User: The target is a periplasmic heavy metal sensor from Pseudomonadota, possibly just one domain of it, and the binder is a nanobody, numbered sequentially along its chain.

Target: MKRLITLATLLVSSLASAQHLHQHPAGQEQNARLPGAPYAGMQQREVKAFSAQQMEDLRSGKGMSLALPAELNGYPGPSHVLALADQLRLSETQVAKTWQLFSAMQRETIELGERLILAEAALDRLFREKGASWESVQAATTDAARIHGALRAAHLRYHLSMADVLEPAQIKEYERLRGYR

Starting nanobody: QVQLQESGGGLVQAGGSLRLSCAASGRYLRYYTVGWFRQAPGKEREFVAAIGPLDDNTYDADSVKGRFAISRDNAKNTVYLQMNSLKPEDTAVYYCAAVVSAVIGTRASQYDYWGQGTQVTVSS

The predicted pose of the binder on its target:
């Protein structure tokens, strides 16, 4: 890793280091240096409620900590199970079922993530265009909350299904490999 | 986590061929989408090609379609990029990247693990 793209990482990226100059990659909001101004720079976002990373995670079906109640309580996620399939000694049947679950989860959560982005953009538009009313704000926030809940439930549902595919010993080993036990 | 190491870069004359390799340690790449990206000086990383997990689909950028072919050898835990009919505009640092995903993504931000890069220089 330390030989990772030494030159490229300097790039417009956080090349951390510098630090001190481009230390935080181009595209990062720079509000950490201004106490009392935690939102400075966020006015430039595509959807003001989401960072660029949150947008990408929603569009890629990433977990975004939405399934921690399952993950941390003995219900492994399909993505992580696939990454550990050889160490967990999954049978061919278990690999096939895990892939099927992961693929279905990814398709569903990408769709819901896109819908959540659109719902937040609609809420942002109400204020940006100065057309917000209490009724329109209530409707837009209710819609966003419903989609967010559906997205979280979708992630959790596949953690439930995944636990049915694994043997108890495999779940125990999963928790050890992940550092939970 | 997976660690990726590219090799096979070098200097080649236009019209020539090279094969890049991306070898992995730590995890088996067969469960990963693996992509190749390239970055020419002063430009952003550009998607080149990707192969989905379990030997399924490949996808090539229009700029390399028909000239480059991505493939996977699960026994060697290695992904290859065969580059034929090379042109000076193919000159770049080539990076291997990986992510667990059923969908082949063409944006660098969709990939979690990255190699260090290997230089390809195509002279006329």
């Amino acid at each position: 890793m330390k030989r990772l793209i030494t030159l490229a990482t300097l790039l417009v990226s956080s090349l951390a280091s510098a630090q001190h100059l481009h230390q935080h990659p181009a595209g990062q909001e720079q509000n950490a240096r201004l106490p009392g101004a935690p939102y400075a720079g966020m006015q430039q976002r595509e959807v003001k409620a989401f960072s660029a990373q949150q947008m990408e995670d929603l569009r890629s079906g990433k977990g975004m900590s939405l399934a921690l109640p399952a993950e941390l309580n003995g219900y492994p996620g399909p993505s992580h199970v696939l990454a550990l399939a050889d160490q967990l000694r999954l049978s061919e049947t278990q690999v096939a079922k895990t892939w099927q679950l992961f693929s279905a989860m990814q398709r569903e959560t990408i769709e819901l993530g896109e819908r959540l982005i659109l719902a937040e953009a609609a809420l942002d538009r109400l204020f940006r265009e100065k057309g917000a009313s209490w009724e329109s704000v209530q409707a837009a926030t209710t819609d966003a909350a419903r989609i967010h809940g559906a997205l979280r439930a979708a992630h959790l549902r596949y953690h439930l299904s995944m636990a049915d595919v694994l043997e108890p010993a495999q779940i125990k080993e999963y928790e050890r490999l992940r550092g939970y036990r | 986590q997976v660690q990726l190491q590219e090799s096979g870069g070098g200097l080649v004359q236009a019209g020539g061929s090279l094969r890049l390799s991306c070898a992995a340690s730590g995890r088996y790449l067969r469960y990963y989408t693996v992509g190749w990206f390239r970055q020419a000086p002063g430009k952003e990383r550009e998607f080149v090609a990707a192969i989905g997990p379990l030997d399924d689909n490949t996808y090539d950028a229009d700029s390399v379609k028909g000239r480059f072919a991505i493939s996977r050898d699960n026994a060697k835990n290695t992904v290859y990029l065969q580059m034929n009919s090379l042109k000076p505009e193919d000159t770049a640092v080539y990076y291997c990247a990986a992510v667990v995903s059923a969908v082949i993504g063409t944006r660098a931000s969709q990939y979690d693990y990255w190699g260090q890069g290997t230089q390809v220089t195509v002279s006329s």

What is the site like?

Reply: It is mostly helical. The nanobody's CDR1 and CDR2 lie against a patch that includes target A85, D86, V95 and W99, while CDR3 reaches target L82, F102, Q106, E56 and the loop residue K62. Every structure and outcome here comes from prediction, with no affinity measured.

User: The first candidate is S109→L in CDR3, where the serine touches and hydrogen-bonds to target E56. True or false: it is predicted to bind less tightly than the starting design.

Reply: False; it is predicted to bind far more tightly, and becomes the running best. Leucine rests against target Q53 and E56, with a backbone hydrogen bond to Q53, and binder Q110 gains a backbone bond to target K62. The larger nonpolar side chain probably covers this helix surface better.

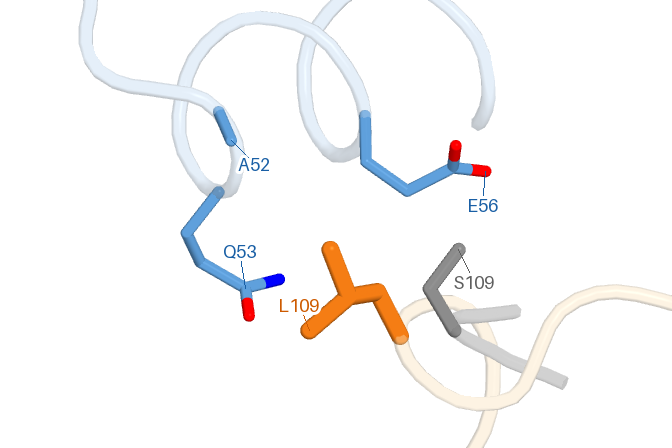
S109→L beside target A52, Q53 and E56, with the old side chain gray, the new one orange and target residues blue. Each close-up shows one of several predicted models, with close polar atoms joined by dashes; only those that persist from model to model count as bonds in the text.

User: Binder Q110 leans on and hydrogen-bonds to target E56, besides that backbone bond to K62. What's the effect of Q110→R?

Reply: Neutral, by prediction, so glutamine stays. Arginine makes a salt bridge with E56, touches target S60 and keeps the backbone bond. Trading one polar link to E56 for another seems to add little.

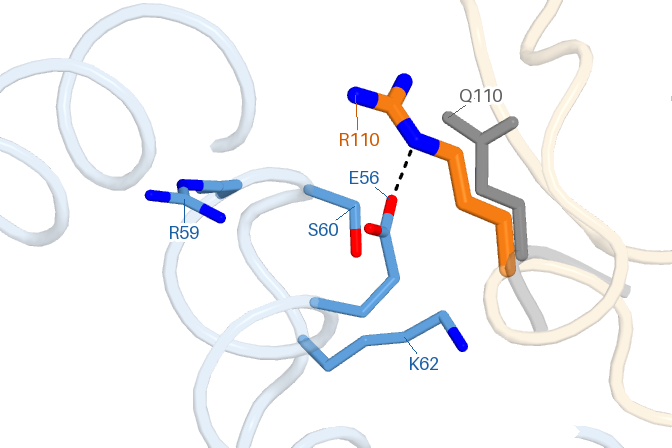
Q110→R with target E56, S60 and K62.

User: In CDR1, Y31 sits against target L82, A85 and V95. Is Y31→G likely to hurt the interaction?

Reply: Yes, it is expected to hurt badly. The candidate cannot be placed reliably on the target, so there are no new contacts to read. Removing the side chain presumably leaves this hydrophobic patch uncovered, and glycine may also loosen the loop.

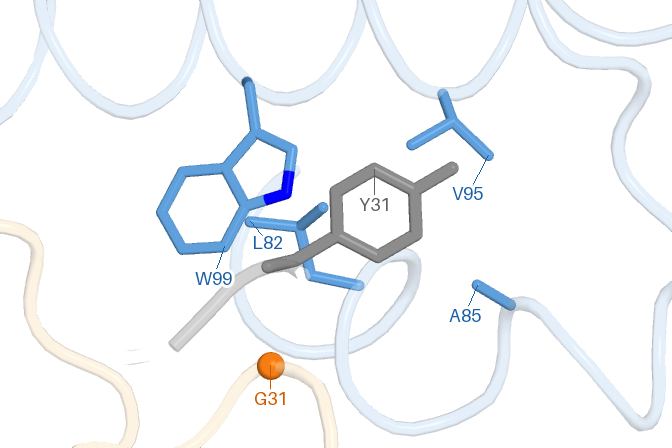
Y31→G with target L82, A85, V95 and W99.

User: L54 in CDR2 touches target W99. Is weaker binding predicted for L54→V?

Reply: No, comparable binding is predicted, and leucine stays. Valine still reaches W99, which suggests that either aliphatic side chain serves against the ring. The salt bridge from binder R30 to target D86 disappears at no evident cost.

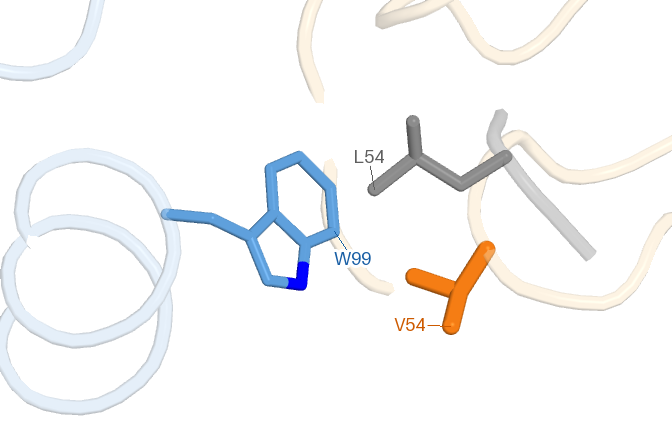
L54→V next to target W99.

User: Binder L109 lies on target Q53 and E56, its backbone bonded to Q53. How does L109→Q alter recognition?

Reply: Predicted recognition worsens sharply. Glutamine keeps only the E56 contact, the nanobody sits differently, and its R30 loses target D86. Since the two side chains are similar in size, leucine's nonpolar character or branched shape probably matters.

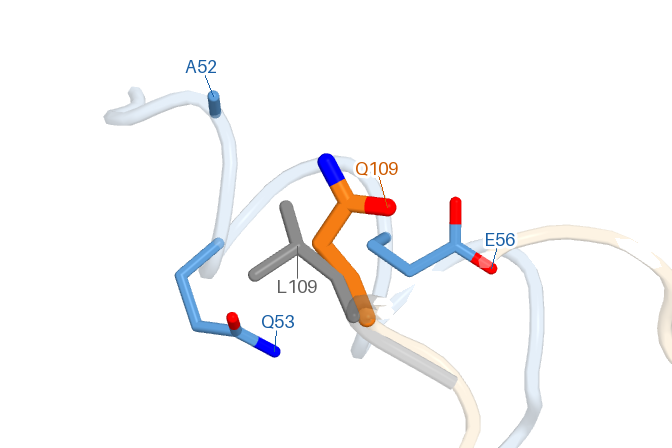
L109→Q with target A52, Q53 and E56.

User: D112 in CDR3 forms a salt bridge with target K62. Predict which way D112→T shifts affinity.

Reply: Downward; predicted affinity drops. Threonine only grazes K62, and without a negative charge it cannot replace the salt bridge, which may explain the loss.

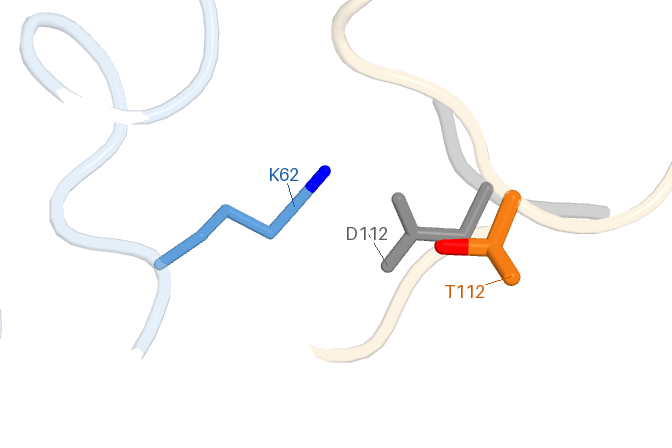
D112→T near target K62.

User: Next is L109→F, again replacing the leucine on target Q53 and E56. True or false: it is expected to bind less tightly than the running best.

Reply: True, it is predicted to bind far less tightly, and no dependable binding arrangement emerges. Hydrophobicity alone apparently isn't enough here; a rigid ring may not fit where leucine does.

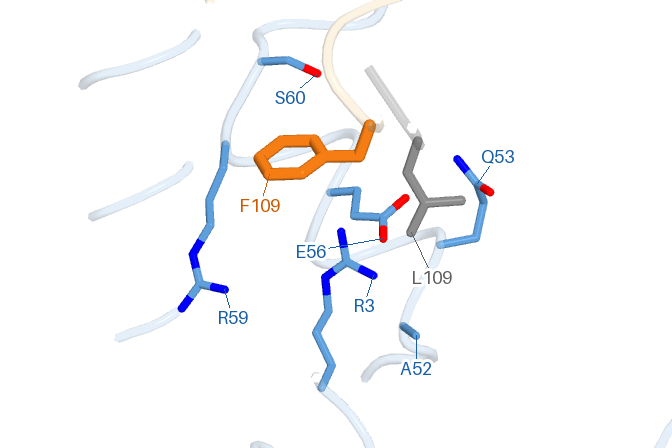
L109→F with target A52, Q53 and E56.

User: S101 in CDR3 hydrogen-bonds to target Q106. What does S101→R do to binding?

Reply: Negative, and strongly so in the prediction. Arginine bonds to target S60 in place of Q106. Binder V100 gains contact with target A83, but binder Q110 loses its backbone bond to target K62. The long side chain probably cannot settle where serine sits.

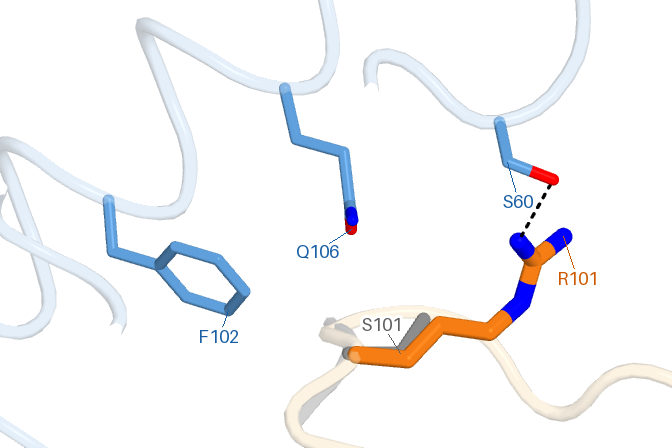
S101→R with target S60, F102 and Q106.

User: Is S101→H, replacing the same serine bonded to target Q106, likely to hurt?

Reply: Yes, a large loss is expected. Histidine touches Q106 but makes no hydrogen bond to it. Both replacements are bulkier and both lose that bond, so the position seems to need a small polar group.

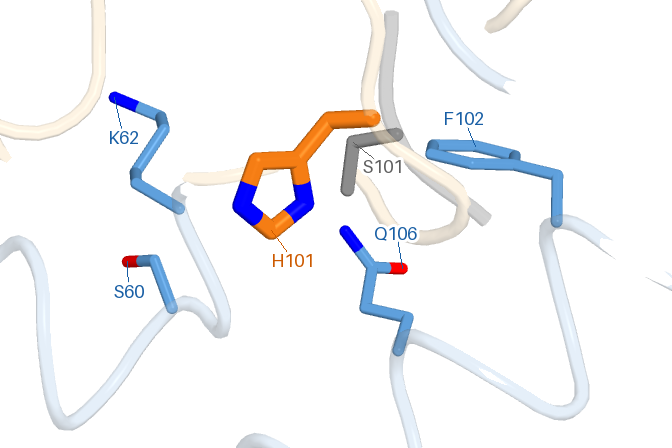
S101→H with target F102 and Q106.

User: Is weaker binding expected from D112→Q, which replaces the aspartate paired with target K62?

Reply: Yes, much weaker binding is predicted. Glutamine holds no lasting contact with the target. Together with threonine, this points to the charge being important, though the contacts don't clearly explain why glutamine fares worse.

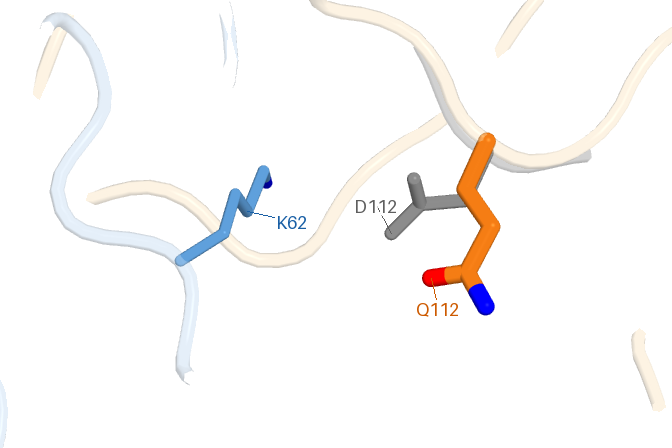
D112→Q near target K62.

User: In the running best, V100 of CDR3 nestles against target S79, L82 and F102. How does V100→I change recognition?

Reply: Recognition is predicted to improve, making this the running best. Isoleucine keeps those neighbours and also reaches target A83, so its extra carbon probably fills the largely hydrophobic hollow better. The gain comes even though binder R30 loses its bridge to target D86 and binder A102 loses touch with target W99.

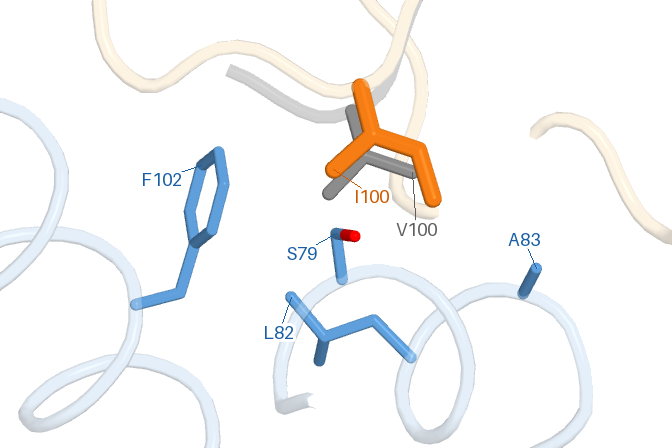
V100→I among target S79, L82, A83 and F102.

User: R107 in CDR3 makes a salt bridge with target E56. Which way does R107→Y move predicted affinity?

Reply: Downward, according to the prediction. Tyrosine hardly reaches E56, the nanobody moves, and its Q110 no longer lies against that glutamate. Arginine's positive charge likely helps hold this part of the loop in place.

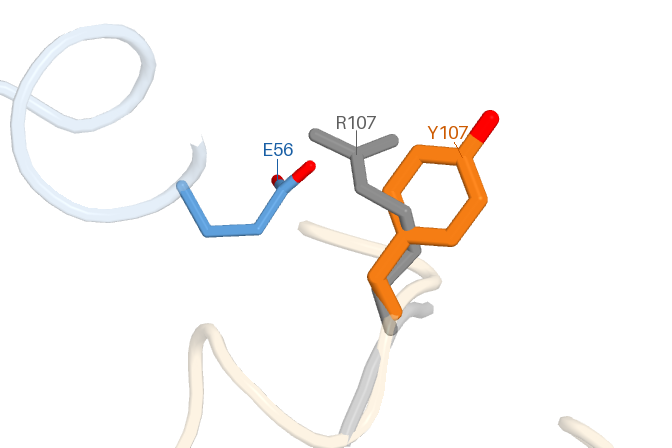
R107→Y near target E56.

User: Binder I100 contacts target S79, L82, A83 and F102. True or false: I100→H is predicted to bind less tightly than the running best.

Reply: True, far less tightly by prediction. The modelled complex is too uncertain to interpret in detail. A flat, polar ring is plausibly a poor match for a hollow that accepts valine and isoleucine.

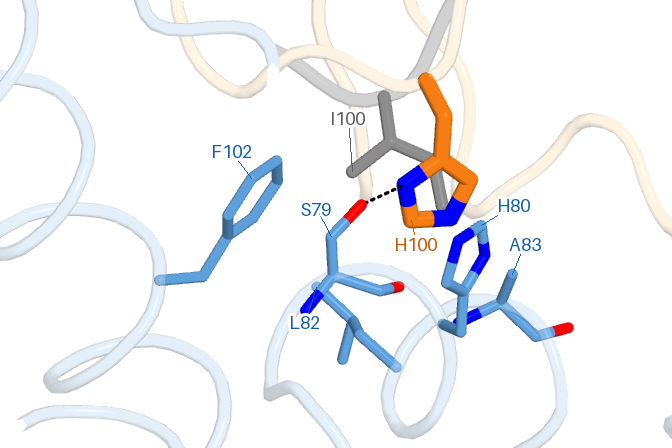
I100→H with target S79, L82, A83 and F102.

User: Binder L109 now touches target A52, Q53 and E56, still with its backbone bond to Q53. A verdict on the effect of L109→Y?

Reply: Negative, with a large predicted drop. Tyrosine touches only E56, and the nanobody is displaced. Binder R107 loses its salt bridge to target E56, and binder Q110 loses its hydrogen bond and close contact there. As with phenylalanine, the ring seems too bulky, here disturbing its neighbours too.

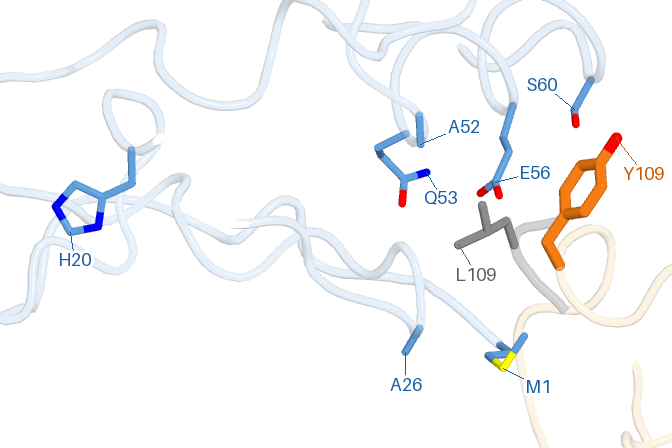
L109→Y with target A52, Q53 and E56.

User: R27 in CDR1 rests on target L84. Is R27→K likely to harm the interaction?

Reply: No, it should actually help in the modelled complex, and it becomes the running best. The nanobody repositions, with K27 making a backbone hydrogen bond to target D86. Binder Y28 gains target A85 and V95, and binder R30 forms a salt bridge with target E92. Meanwhile binder I100 loses target S79, binder A102 loses target S103, and binder Q110 loses its backbone bond to target K62. The charge is unchanged, so the benefit probably comes from how CDR1 settles as a whole.

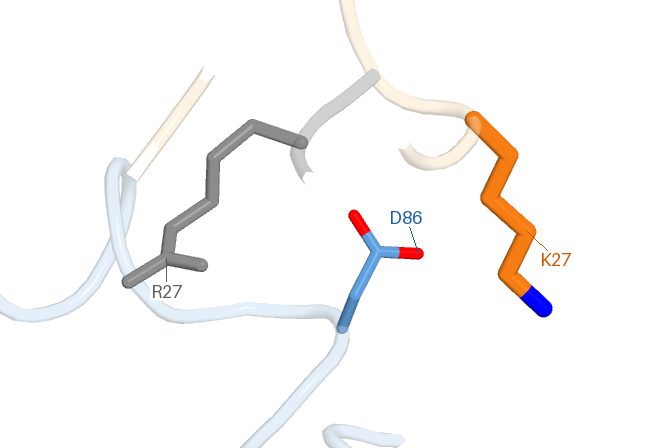
R27→K near target D86, with the old binder laid onto the new pose.

User: Binder Y31 now lies against target L82, V95 and W99. Is weaker binding predicted for Y31→L?

Reply: No, similar binding is expected, and tyrosine stays. Leucine keeps V95 and W99 but misses L82, and binder I100 loses target A83. Set beside the glycine result, this suggests the position needs hydrophobic bulk, though not necessarily a ring.

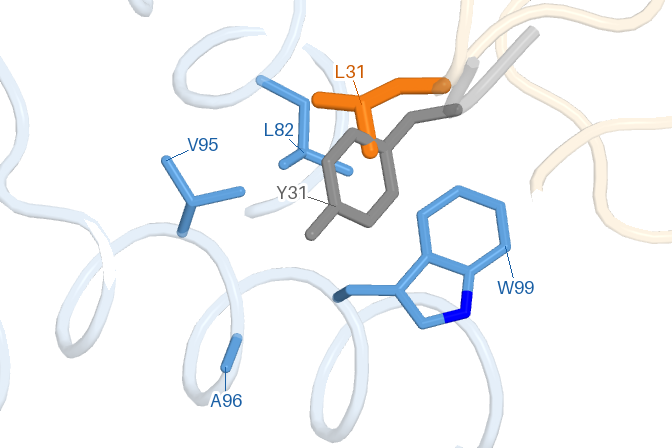
Y31→L with target L82, V95 and W99.

User: G26 in CDR1 only brushes target D86. How does G26→S alter recognition?

Reply: Predicted recognition is essentially unchanged, so glycine stays. Serine adds a hydrogen bond to D86, but at the edge of the interface such a bond may be worth little more than the bonds to water it replaces.

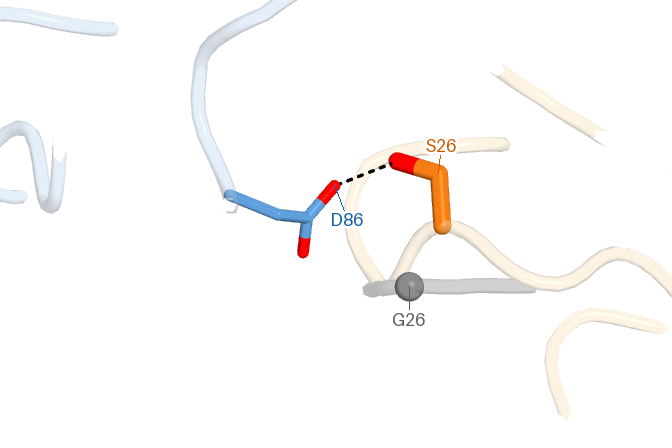
G26→S beside target D86.

User: Which design comes out best overall?

Reply: The one carrying S109→L, V100→I and R27→K. It is predicted to bind far better than the starting nanobody, with a confidently modelled interface.

Final nanobody: QVQLQESGGGLVQAGGSLRLSCAASGKYLRYYTVGWFRQAPGKEREFVAAIGPLDDNTYDADSVKGRFAISRDNAKNTVYLQMNSLKPEDTAVYYCAAVISAVIGTRALQYDYWGQGTQVTVSS

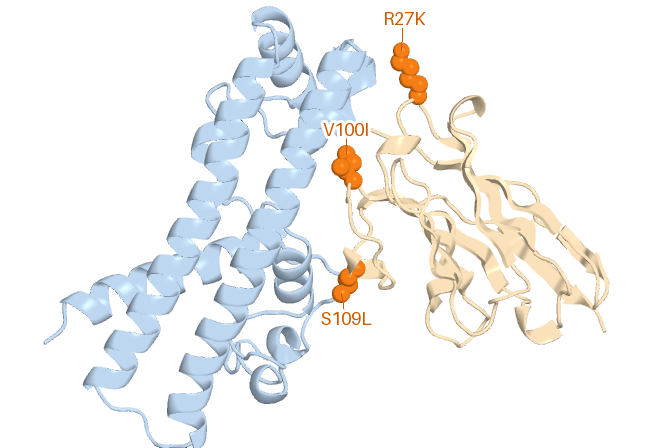
The whole final complex, with the target pale blue, the binder pale orange and side chains that differ from the start as orange spheres.

User: So what does this target want from a binder?

Reply: The predictions favor well-fitted hydrophobic side chains, supported by a few polar anchors. On the binder, that means leucine at 109 against the target helix bearing E56, and isoleucine at 100 against target L82, A83 and F102. Position 31 needs bulk, either tyrosine or leucine, over target V95 and W99, while leucine or valine at 54 serves against W99.

The favored anchors are binder S101 bonded to target Q106, binder R107 paired with target E56, and binder D112 paired with target K62. Lysine is preferred to arginine at binder 27, in an arrangement that brings binder Y28 onto target A85 and V95 and binder R30 to target E92.

The predictions argue against aromatic rings or glutamine at 109, histidine at 100, glycine at 31, bulky residues at 101, and removing the charge at 107 or 112. An added hydrogen bond at 26 or salt bridge at 110 brings no expected gain.